Editing an antibody Fv against a Chloroflexota HTH domain protein

The starting design was an antibody Fv modelled with its heavy chain (HC) lying mainly against the helices of an HTH domain-containing protein from Chloroflexota, while its light chain (LC) reached a helix end and nearby loops. All structures and binding effects here were computed rather than measured, and may be mistaken.

Target sequence: MFGNKQRKQERLQEIAEVLQQHEAISQAALARQLQMNRATLHKDLADLEKAGILLAEDDAGRLSLFSWRRRR

Starting design: VH: QVQLPESGPRLVKPSETLSLTCSVSGESIDAEGTVWTWIRQHPGKGLEWIGNIYIFGLKYYSPSLKTRLTISIDTSKNQFYLRLNSATAADTAVYYCARLRSTREKDDGSIEIDKVWGQGTTVTVSS VL: DIVMTQSPLSLPVTPGEPASISCRSSQSPLNRTLYNNRDWYLQKPGQSPQLLIYLLSNRASGVPDRFSGSGSGTYFTLKISRVEAEDVGVYYCMQRNISLYTFGQGTKVEIK

Folding the sequences together gives this model.
Amino acid sequence: MFGNKQRKQERLQEIAEVLQQHEAISQAALARQLQMNRATLHKDLADLEKAGILLAEDDAGRLSLFSWRRRR
Amino acid sequence: QVQLPESGPRLVKPSETLSLTCSVSGESIDAEGTVWTWIRQHPGKGLEWIGNIYIFGLKYYSPSLKTRLTISIDTSKNQFYLRLNSATAADTAVYYCARLRSTREKDDGSIEIDKVWGQGTTVTVSS
Amino acid sequence: DIVMTQSPLSLPVTPGEPASISCRSSQSPLNRTLYNNRDWYLQKPGQSPQLLIYLLSNRASGVPDRFSGSGSGTYFTLKISRVEAEDVGVYYCMQRNISLYTFGQGTKVEIK
Repeated sequence: MFGNKQRKQERLQEIAEVLQQHEAISQAALARQLQMNRATLHKDLADLEKAGILLAEDDAGRLSLFSWRRRR
Repeated sequence: QVQLPESGPRLVKPSETLSLTCSVSGESIDAEGTVWTWIRQHPGKGLEWIGNIYIFGLKYYSPSLKTRLTISIDTSKNQFYLRLNSATAADTAVYYCARLRSTREKDDGSIEIDKVWGQGTTVTVSS
Repeated sequence: DIVMTQSPLSLPVTPGEPASISCRSSQSPLNRTLYNNRDWYLQKPGQSPQLLIYLLSNRASGVPDRFSGSGSGTYFTLKISRVEAEDVGVYYCMQRNISLYTFGQGTKVEIK
């Protein structure tokens, strides 16, 4: 795997853009749409979380960008 | 305590580059879950978002400024920067840097968000 | 382009009475979870803005419980159950996604 920072930056930005387009999407469907290896996508999703782009997962295991509200 | 003083020239001539520095103290600029932001406020008007920078080099710019705008980060100096080329009088504003931090609690999944603003610096673009 | 329209733009209040500010986004997001990415800020006279409400309805640290947020679709609201004199200033709504933050034009709240 080539360690070019520009390519990783562009890949992370593309993942985030696609996530914004879906209310919920499975990791498998996301990988297919991005034409990405599943293992690489999994690592990139963890890096998005580290960057503060938070993810939520529903009961069916589908991903969305975070919209969690605390009700008190 | 996190503090975000803005600094840079307060007068800029038209066509020159507006350049500002946000100096971050009280935390590391590459802290996880953190978005570094520039926002401005024109005289007598509301807030306008300029752009964000994240760790890993992700950055997003306001579409109206994108062609003139560069936001960058220097982790060794714990600073991030605003560079706006080809300044005009319309760029006269108070400029703020800000930090939004999101933390996820592991035990219940709740999200806490905290935002810190700099004190703001006035930049005037005038011949 | 997304436009955030606040109403009212000016809100004279009497301390002890309720107040309400609304904000409308000009576009429906493709993703309904983005409706929750709505925040409220207060800029008190002579100060930097401060976060009041994040993610539609969560109070920021130190914000009194007289402030509450709600909304759905393109429309969201900040309510103050009993206004206090210290609540004066300009209130801004903001809608965000990863690539775009958009502020409303502001609502000036002042004592009658």

Numbering is sequential along each chain and follows no antibody scheme. Binder residues carry HC or LC; unprefixed residues belong to the target.

In CDR-H2, HC Y54, HC I55, HC F56 and HC L58 covered a helical patch including L12, K50 and A51. From CDR-H3, HC R104 formed a salt bridge with E49, and HC I111 rested on L54 and F66. LC I98 lay among A16, Q20, I53 and L65. Each step was compared with the parent, the best design up to that point.

Step 1 was LC T33L/N37K. The threonine had rested on S67, while the asparagine had no steady contact. With these edits, predicted affinity fell. The lysine hydrogen-bonded to the F66 backbone, but the leucine only grazed E23 and S67, and LC R32 lost its packing against E23. The lost packing may have outweighed the new bond.

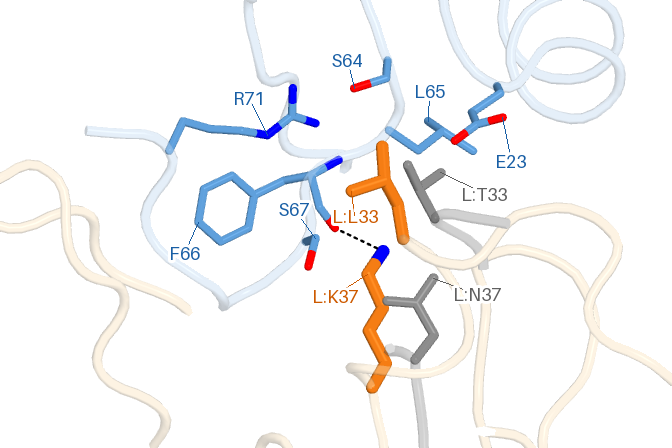
LC T33L/N37K near target E23, F66 and S67, with old side chains gray, new ones orange and target residues blue. Throughout, dashed lines are the polar contacts of just the one model drawn; only those that persist from model to model count as bonds in the text.

Step 2 combined HC F56N with LC I98N. The phenylalanine had touched L12, D47 and K50, and the isoleucine the patch around I53. Computed against the parent, the outcome was strongly negative for binding. No reliable pose emerged, but small polar amides would plausibly cover these partly nonpolar surfaces poorly.

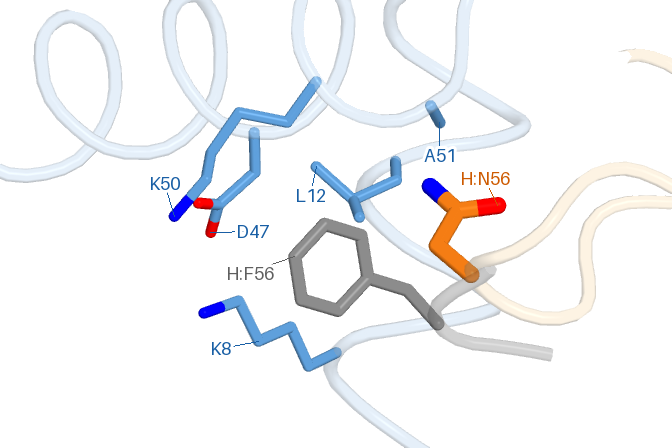
HC F56N beside target L12, D47 and K50.

Step 3 made HC F56A/R104K and LC L55P. Besides the ring on L12, it replaced the arginine that held E49 and the L55 backbone, and a leucine that brushed W68. The mutant's predicted binding was diminished. Its placement was uncertain, though alanine lacks the ring's surface, and lysine keeps arginine's charge without its hydrogen-bonding geometry.

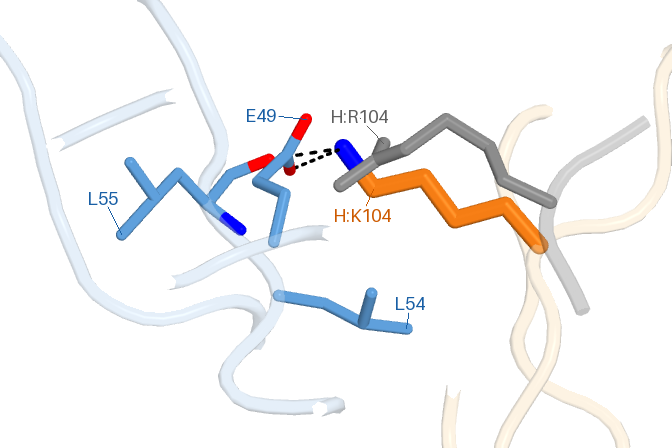
HC R104K beside target E49, L54 and L55.

Step 4 joined HC F56M to LC L56F/I98T, changing the residues on L12 and I53 and a leucine with no steady partner. This variant was expected to bind far less avidly than the parent. Its contacts could not be assigned. Flexible methionine may have been a poor substitute for a flat ring, but either LC edit could also have been responsible.

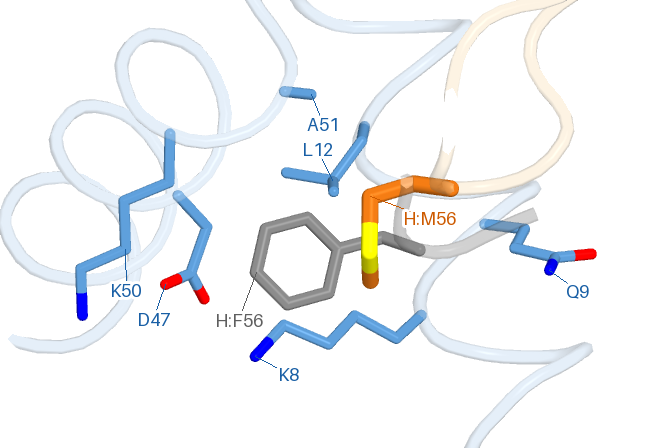
HC F56M beside target L12, D47 and A51.

Step 5 made HC Y54D and LC T33N/N97R. The tyrosine had covered A51 and I53, the threonine S67, and the asparagine Q20. With these edits, modelled affinity dropped. The pose was unresolved, but putting a carboxylate against nonpolar side chains was one likely cost.

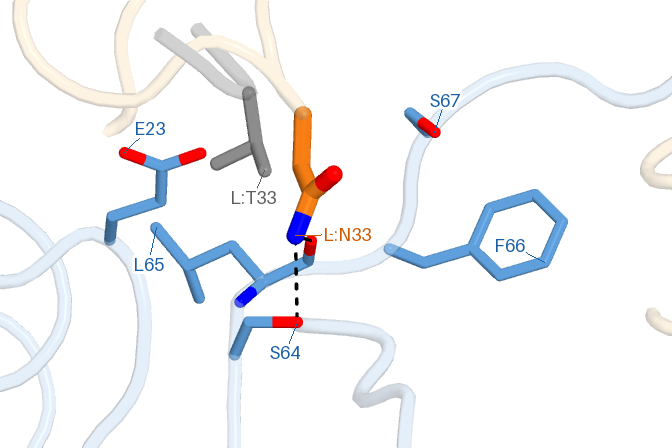
LC T33N near target E23 and S67.

Step 6 paired HC I55A with LC N97D, at positions that had touched K50 and A51, and Q20, respectively. The computed effect on binding was negative. No dependable structure showed why, although alanine would offer the helix less surface than isoleucine.

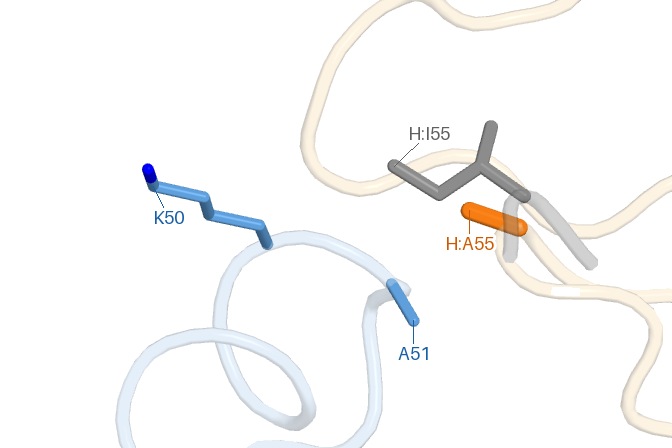
HC I55A beside target K50 and A51.

Step 7 made HC I55S and LC N37D/I98F, replacing the isoleucines on A51 and I53 and an unengaged asparagine. In this mutant, predicted binding was greatly diminished. The geometry remained doubtful. Serine may have given up packing, while phenylalanine, though hydrophobic, may have fitted badly where a branched side chain had sat.

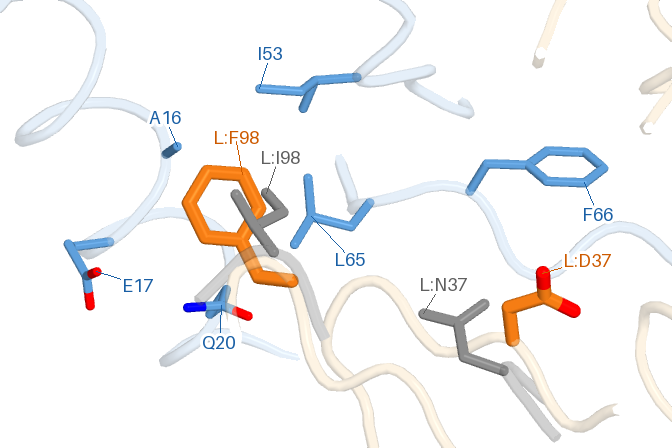
LC N37D/I98F laid onto the parent's pose, near target Q20, I53, L65 and F66.

Step 8 combined HC Y60R with LC S99W. The tyrosine had leaned on Q13, and the serine had just reached E17 and Q20. The variant was predicted to bind less avidly than the parent. Without a trustworthy pose, loss of the ring could not be distinguished from crowding by tryptophan. The starting design remained the parent.

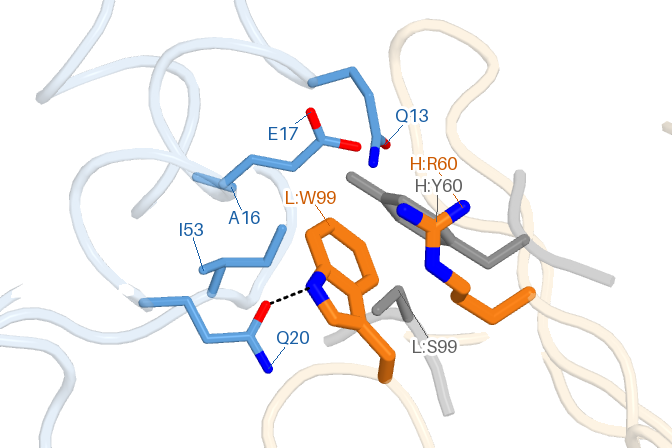
HC Y60R and LC S99W near target Q13, E17 and Q20.

Step 9 was HC G33Y/I111V. The glycine had shared a backbone-to-backbone hydrogen bond with K50, and the isoleucine had covered L54 and F66. With these edits, predicted affinity rose, and both were carried forward. Tyrosine kept the backbone bond and added packing against E49 and K50, while valine retained the isoleucine's partners. Although HC F56 lost touch with K50, the added ring was the likelier source of the gain; neither edit was tested alone.

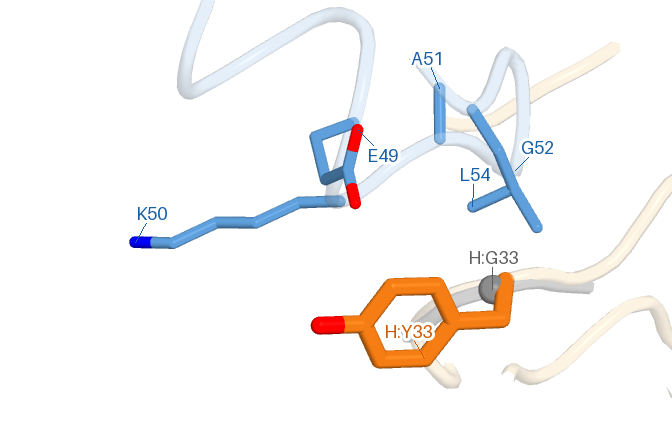
HC G33Y beside target E49 and K50.

Step 10 made HC Y33E/K59T/R104L. The tyrosine and arginine had both engaged E49, and the lysine's backbone had bonded to Q13. Computed against the new parent, the result was strongly unfavorable for binding. No pose was secure, but leucine cannot form the salt bridge, and glutamate may have been repelled by E49.

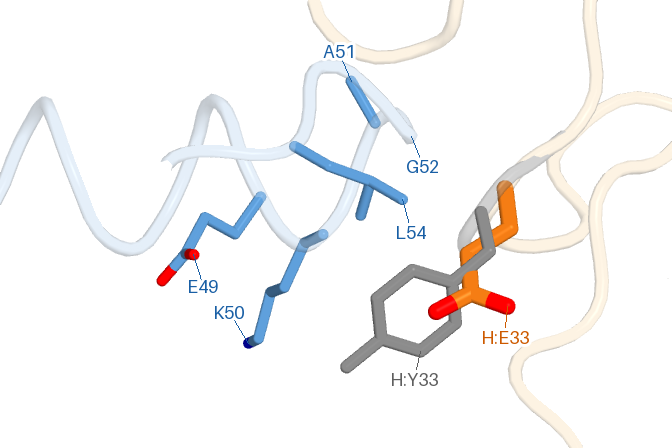
HC Y33E beside target E49 and K50.

Step 11 paired HC L58S with LC S99H. The leucine had lain across L12 and Q13, and in this parent the serine hydrogen-bonded to Q20. The mutant's modelled binding was sharply reduced. Its arrangement was unclear; uncovering L12 and disturbing the Q20 bond were both plausible causes.

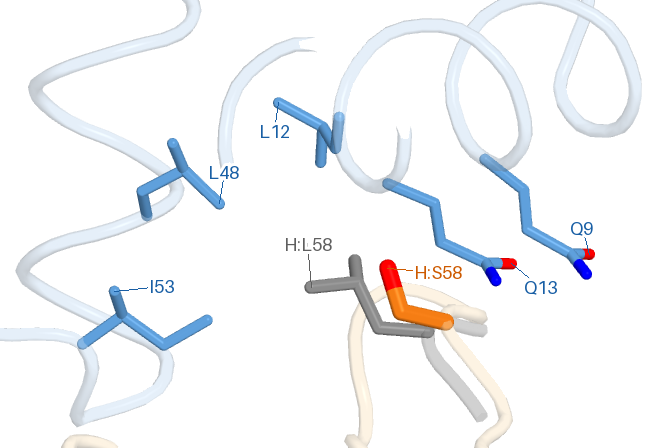
HC L58S laid onto the parent's pose, near target Q9, L12 and Q13.

Step 12 made HC F56H/S110N and LC R32P. The phenylalanine had contacted L12 and D47, the serine had skimmed W68, and the arginine had rested on E23. The variant was expected to bind much less avidly than the parent. It could not be placed with confidence. Histidine's smaller, more polar ring may have suited L12 poorly, or proline may have distorted CDR-L1.

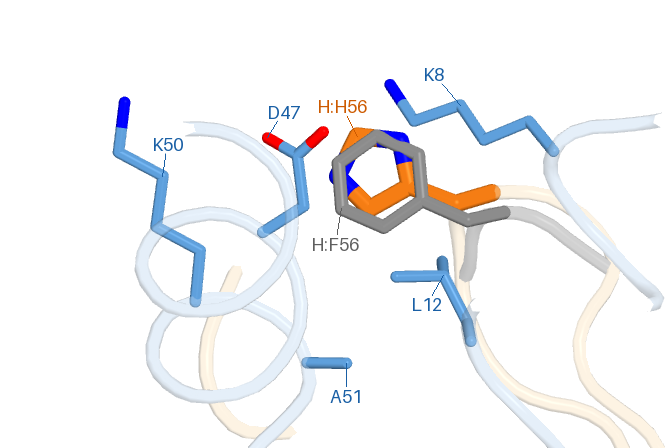
HC F56H beside target L12 and D47.

Step 13 combined HC F56Y/Y60W with LC Y35H. The HC rings had touched L12 and D47, and Q13, respectively, while the LC tyrosine had no steady contact. With these edits, predicted affinity rose greatly, and the variant became the parent. HC Y56 kept the phenylalanine's partners. HC W60 spread over Q13, A16, E17 and I53 and hydrogen-bonded to E17, while LC I98 gave up A16 and LC H35 stayed unengaged. The broad indole, with its hydrogen-bond donor, offered the clearest explanation, though its share was not isolated.

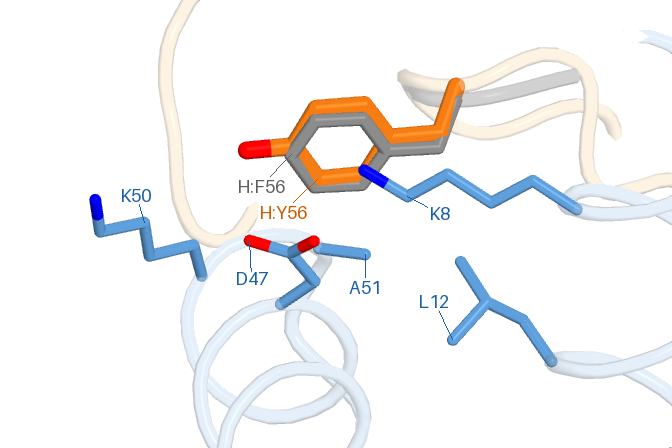
HC F56Y beside target K8, L12 and D47.

Step 14 was HC Y54V/Y56Q, replacing the rings on A51 and I53 and on L12 and D47. The computed outcome was strongly negative for binding. Valine reached only A51, and glutamine left its predecessor's partners for A51 and a backbone bond to Q9. HC I55 lost A51, and HC W60 lost A16 and its E17 bond, suggesting that the rings also helped seat their neighbors.

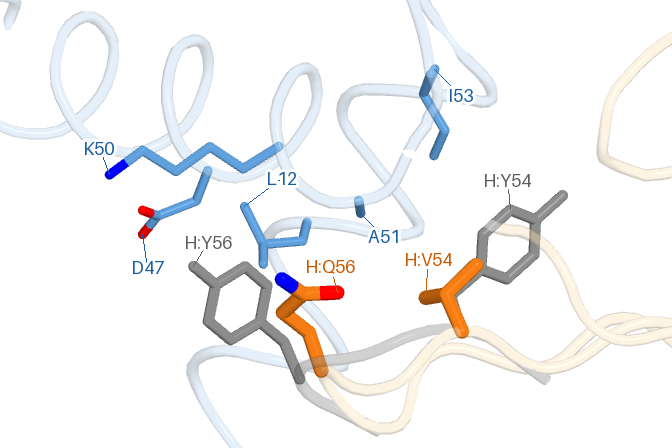
HC Y54V/Y56Q near target L12, D47, A51 and I53.

Step 15 made HC Y56T/V111H and LC L30M. The tyrosine had covered L12 and D47, the valine L54 and F66, and the leucine nothing consistently. Predicted binding of the mutant was greatly diminished. Threonine touched only A51, histidine moved to W68, and methionine met Q21. HC I55 and HC S102 also lost packing. The new contacts apparently could not repay the uncovering of both hydrophobic patches.

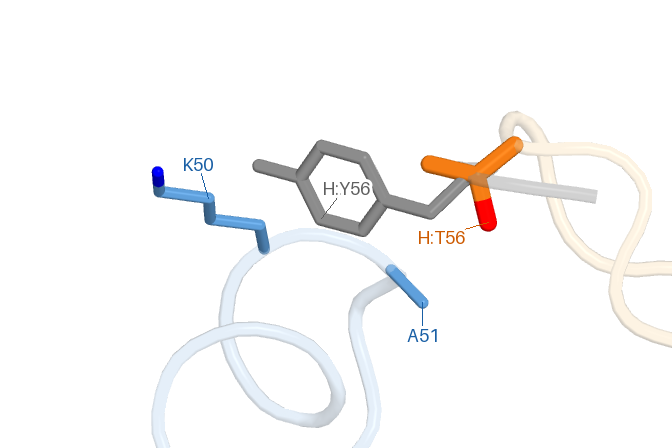
HC Y56T near target K50 and A51, with the parent laid onto the new pose.

Step 16 paired HC K59T with LC L34R. The lysine had bonded to Q13 through its backbone, and the leucine had no steady partner. The variant was predicted to bind more avidly than the parent, and replaced it. Threonine kept the backbone bond, arginine merely brushed Q20, and LC I98 lost its backbone bond to Q20. These contacts did not explain the gain. The result did suggest that the other edits had caused the loss in step 10.

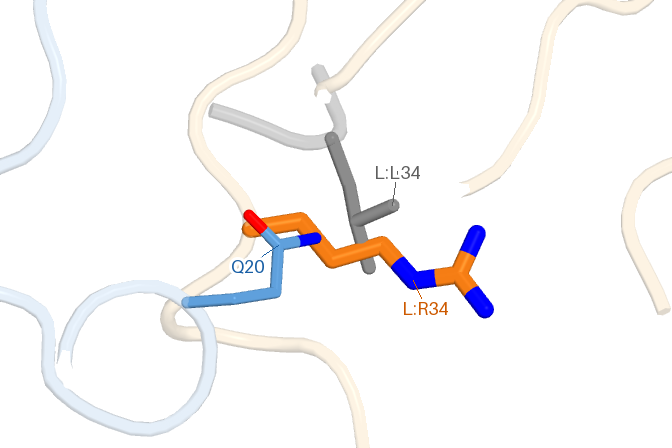
LC L34R near target Q20.

Step 17 was HC Y54K/D108E. The tyrosine had rested on A51 and I53, and the aspartate's backbone had bonded to R72. With these edits, predicted affinity fell steeply. The pose shifted: lysine touched A51 and bonded to its backbone but missed I53, while glutamate only grazed R69. The LC gained contacts with Q20 and W68, but the HC lost packing elsewhere on A51, L54 and F66, which probably mattered more.

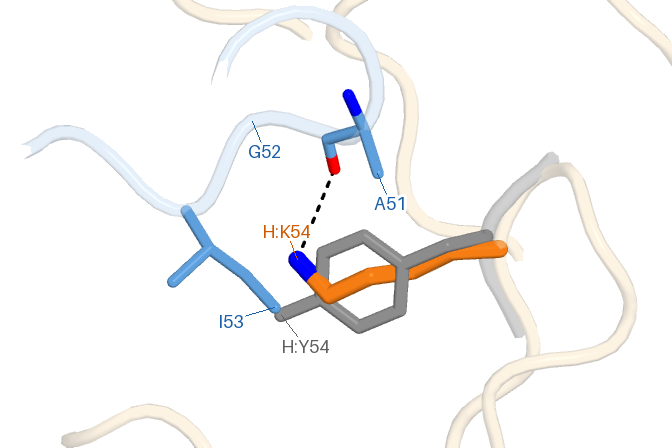
HC Y54K beside target A51, G52 and I53.

The best design was therefore that of step 16, carrying HC G33Y/F56Y/K59T/Y60W/I111V and LC L34R/Y35H. It was predicted to bind far better than the start. In its confidently modelled interface, HC Y56 also reached K8 and A51 and hydrogen-bonded to D47, while the bond from HC W60 to E17 was absent. LC H35 now lay against Q20, E23 and L65 and bonded to the H22 backbone.

Final design: VH: QVQLPESGPRLVKPSETLSLTCSVSGESIDAEYTVWTWIRQHPGKGLEWIGNIYIYGLTWYSPSLKTRLTISIDTSKNQFYLRLNSATAADTAVYYCARLRSTREKDDGSVEIDKVWGQGTTVTVSS VL: DIVMTQSPLSLPVTPGEPASISCRSSQSPLNRTRHNNRDWYLQKPGQSPQLLIYLLSNRASGVPDRFSGSGSGTYFTLKISRVEAEDVGVYYCMQRNISLYTFGQGTKVEIK

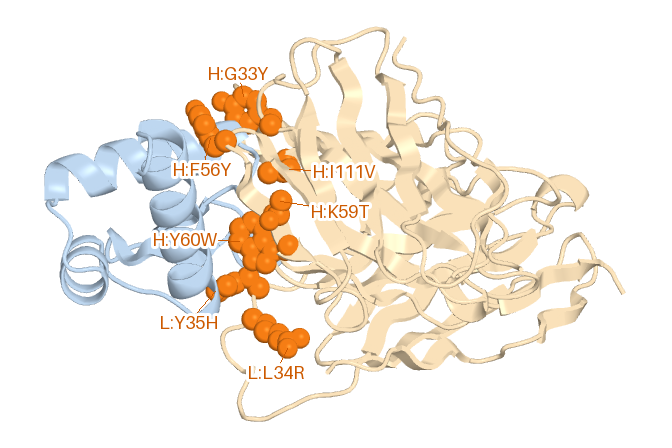
The final complex, with the target pale blue, the binder pale orange and side chains that differ from the start as orange spheres.

Because edits always came in groups, the preferences at single positions remained inferences. The predictions favored an aromatic surface against the target's helices: tyrosine at HC 33 over E49 and K50, tyrosine at HC 54 over A51 and I53, tyrosine or phenylalanine at HC 56 on L12 and D47, and tryptophan at HC 60 along Q13, A16 and E17. Around those rings they favored aliphatic side chains, namely HC I55, HC L58, LC I98 and valine or isoleucine at HC 111, with HC R104 paired to E49. They disfavored variants that shrank these packing residues to alanine, made them polar or charged, or replaced the arginine, and every variant that lost the six-membered ring at HC 56 or the isoleucine at LC 98.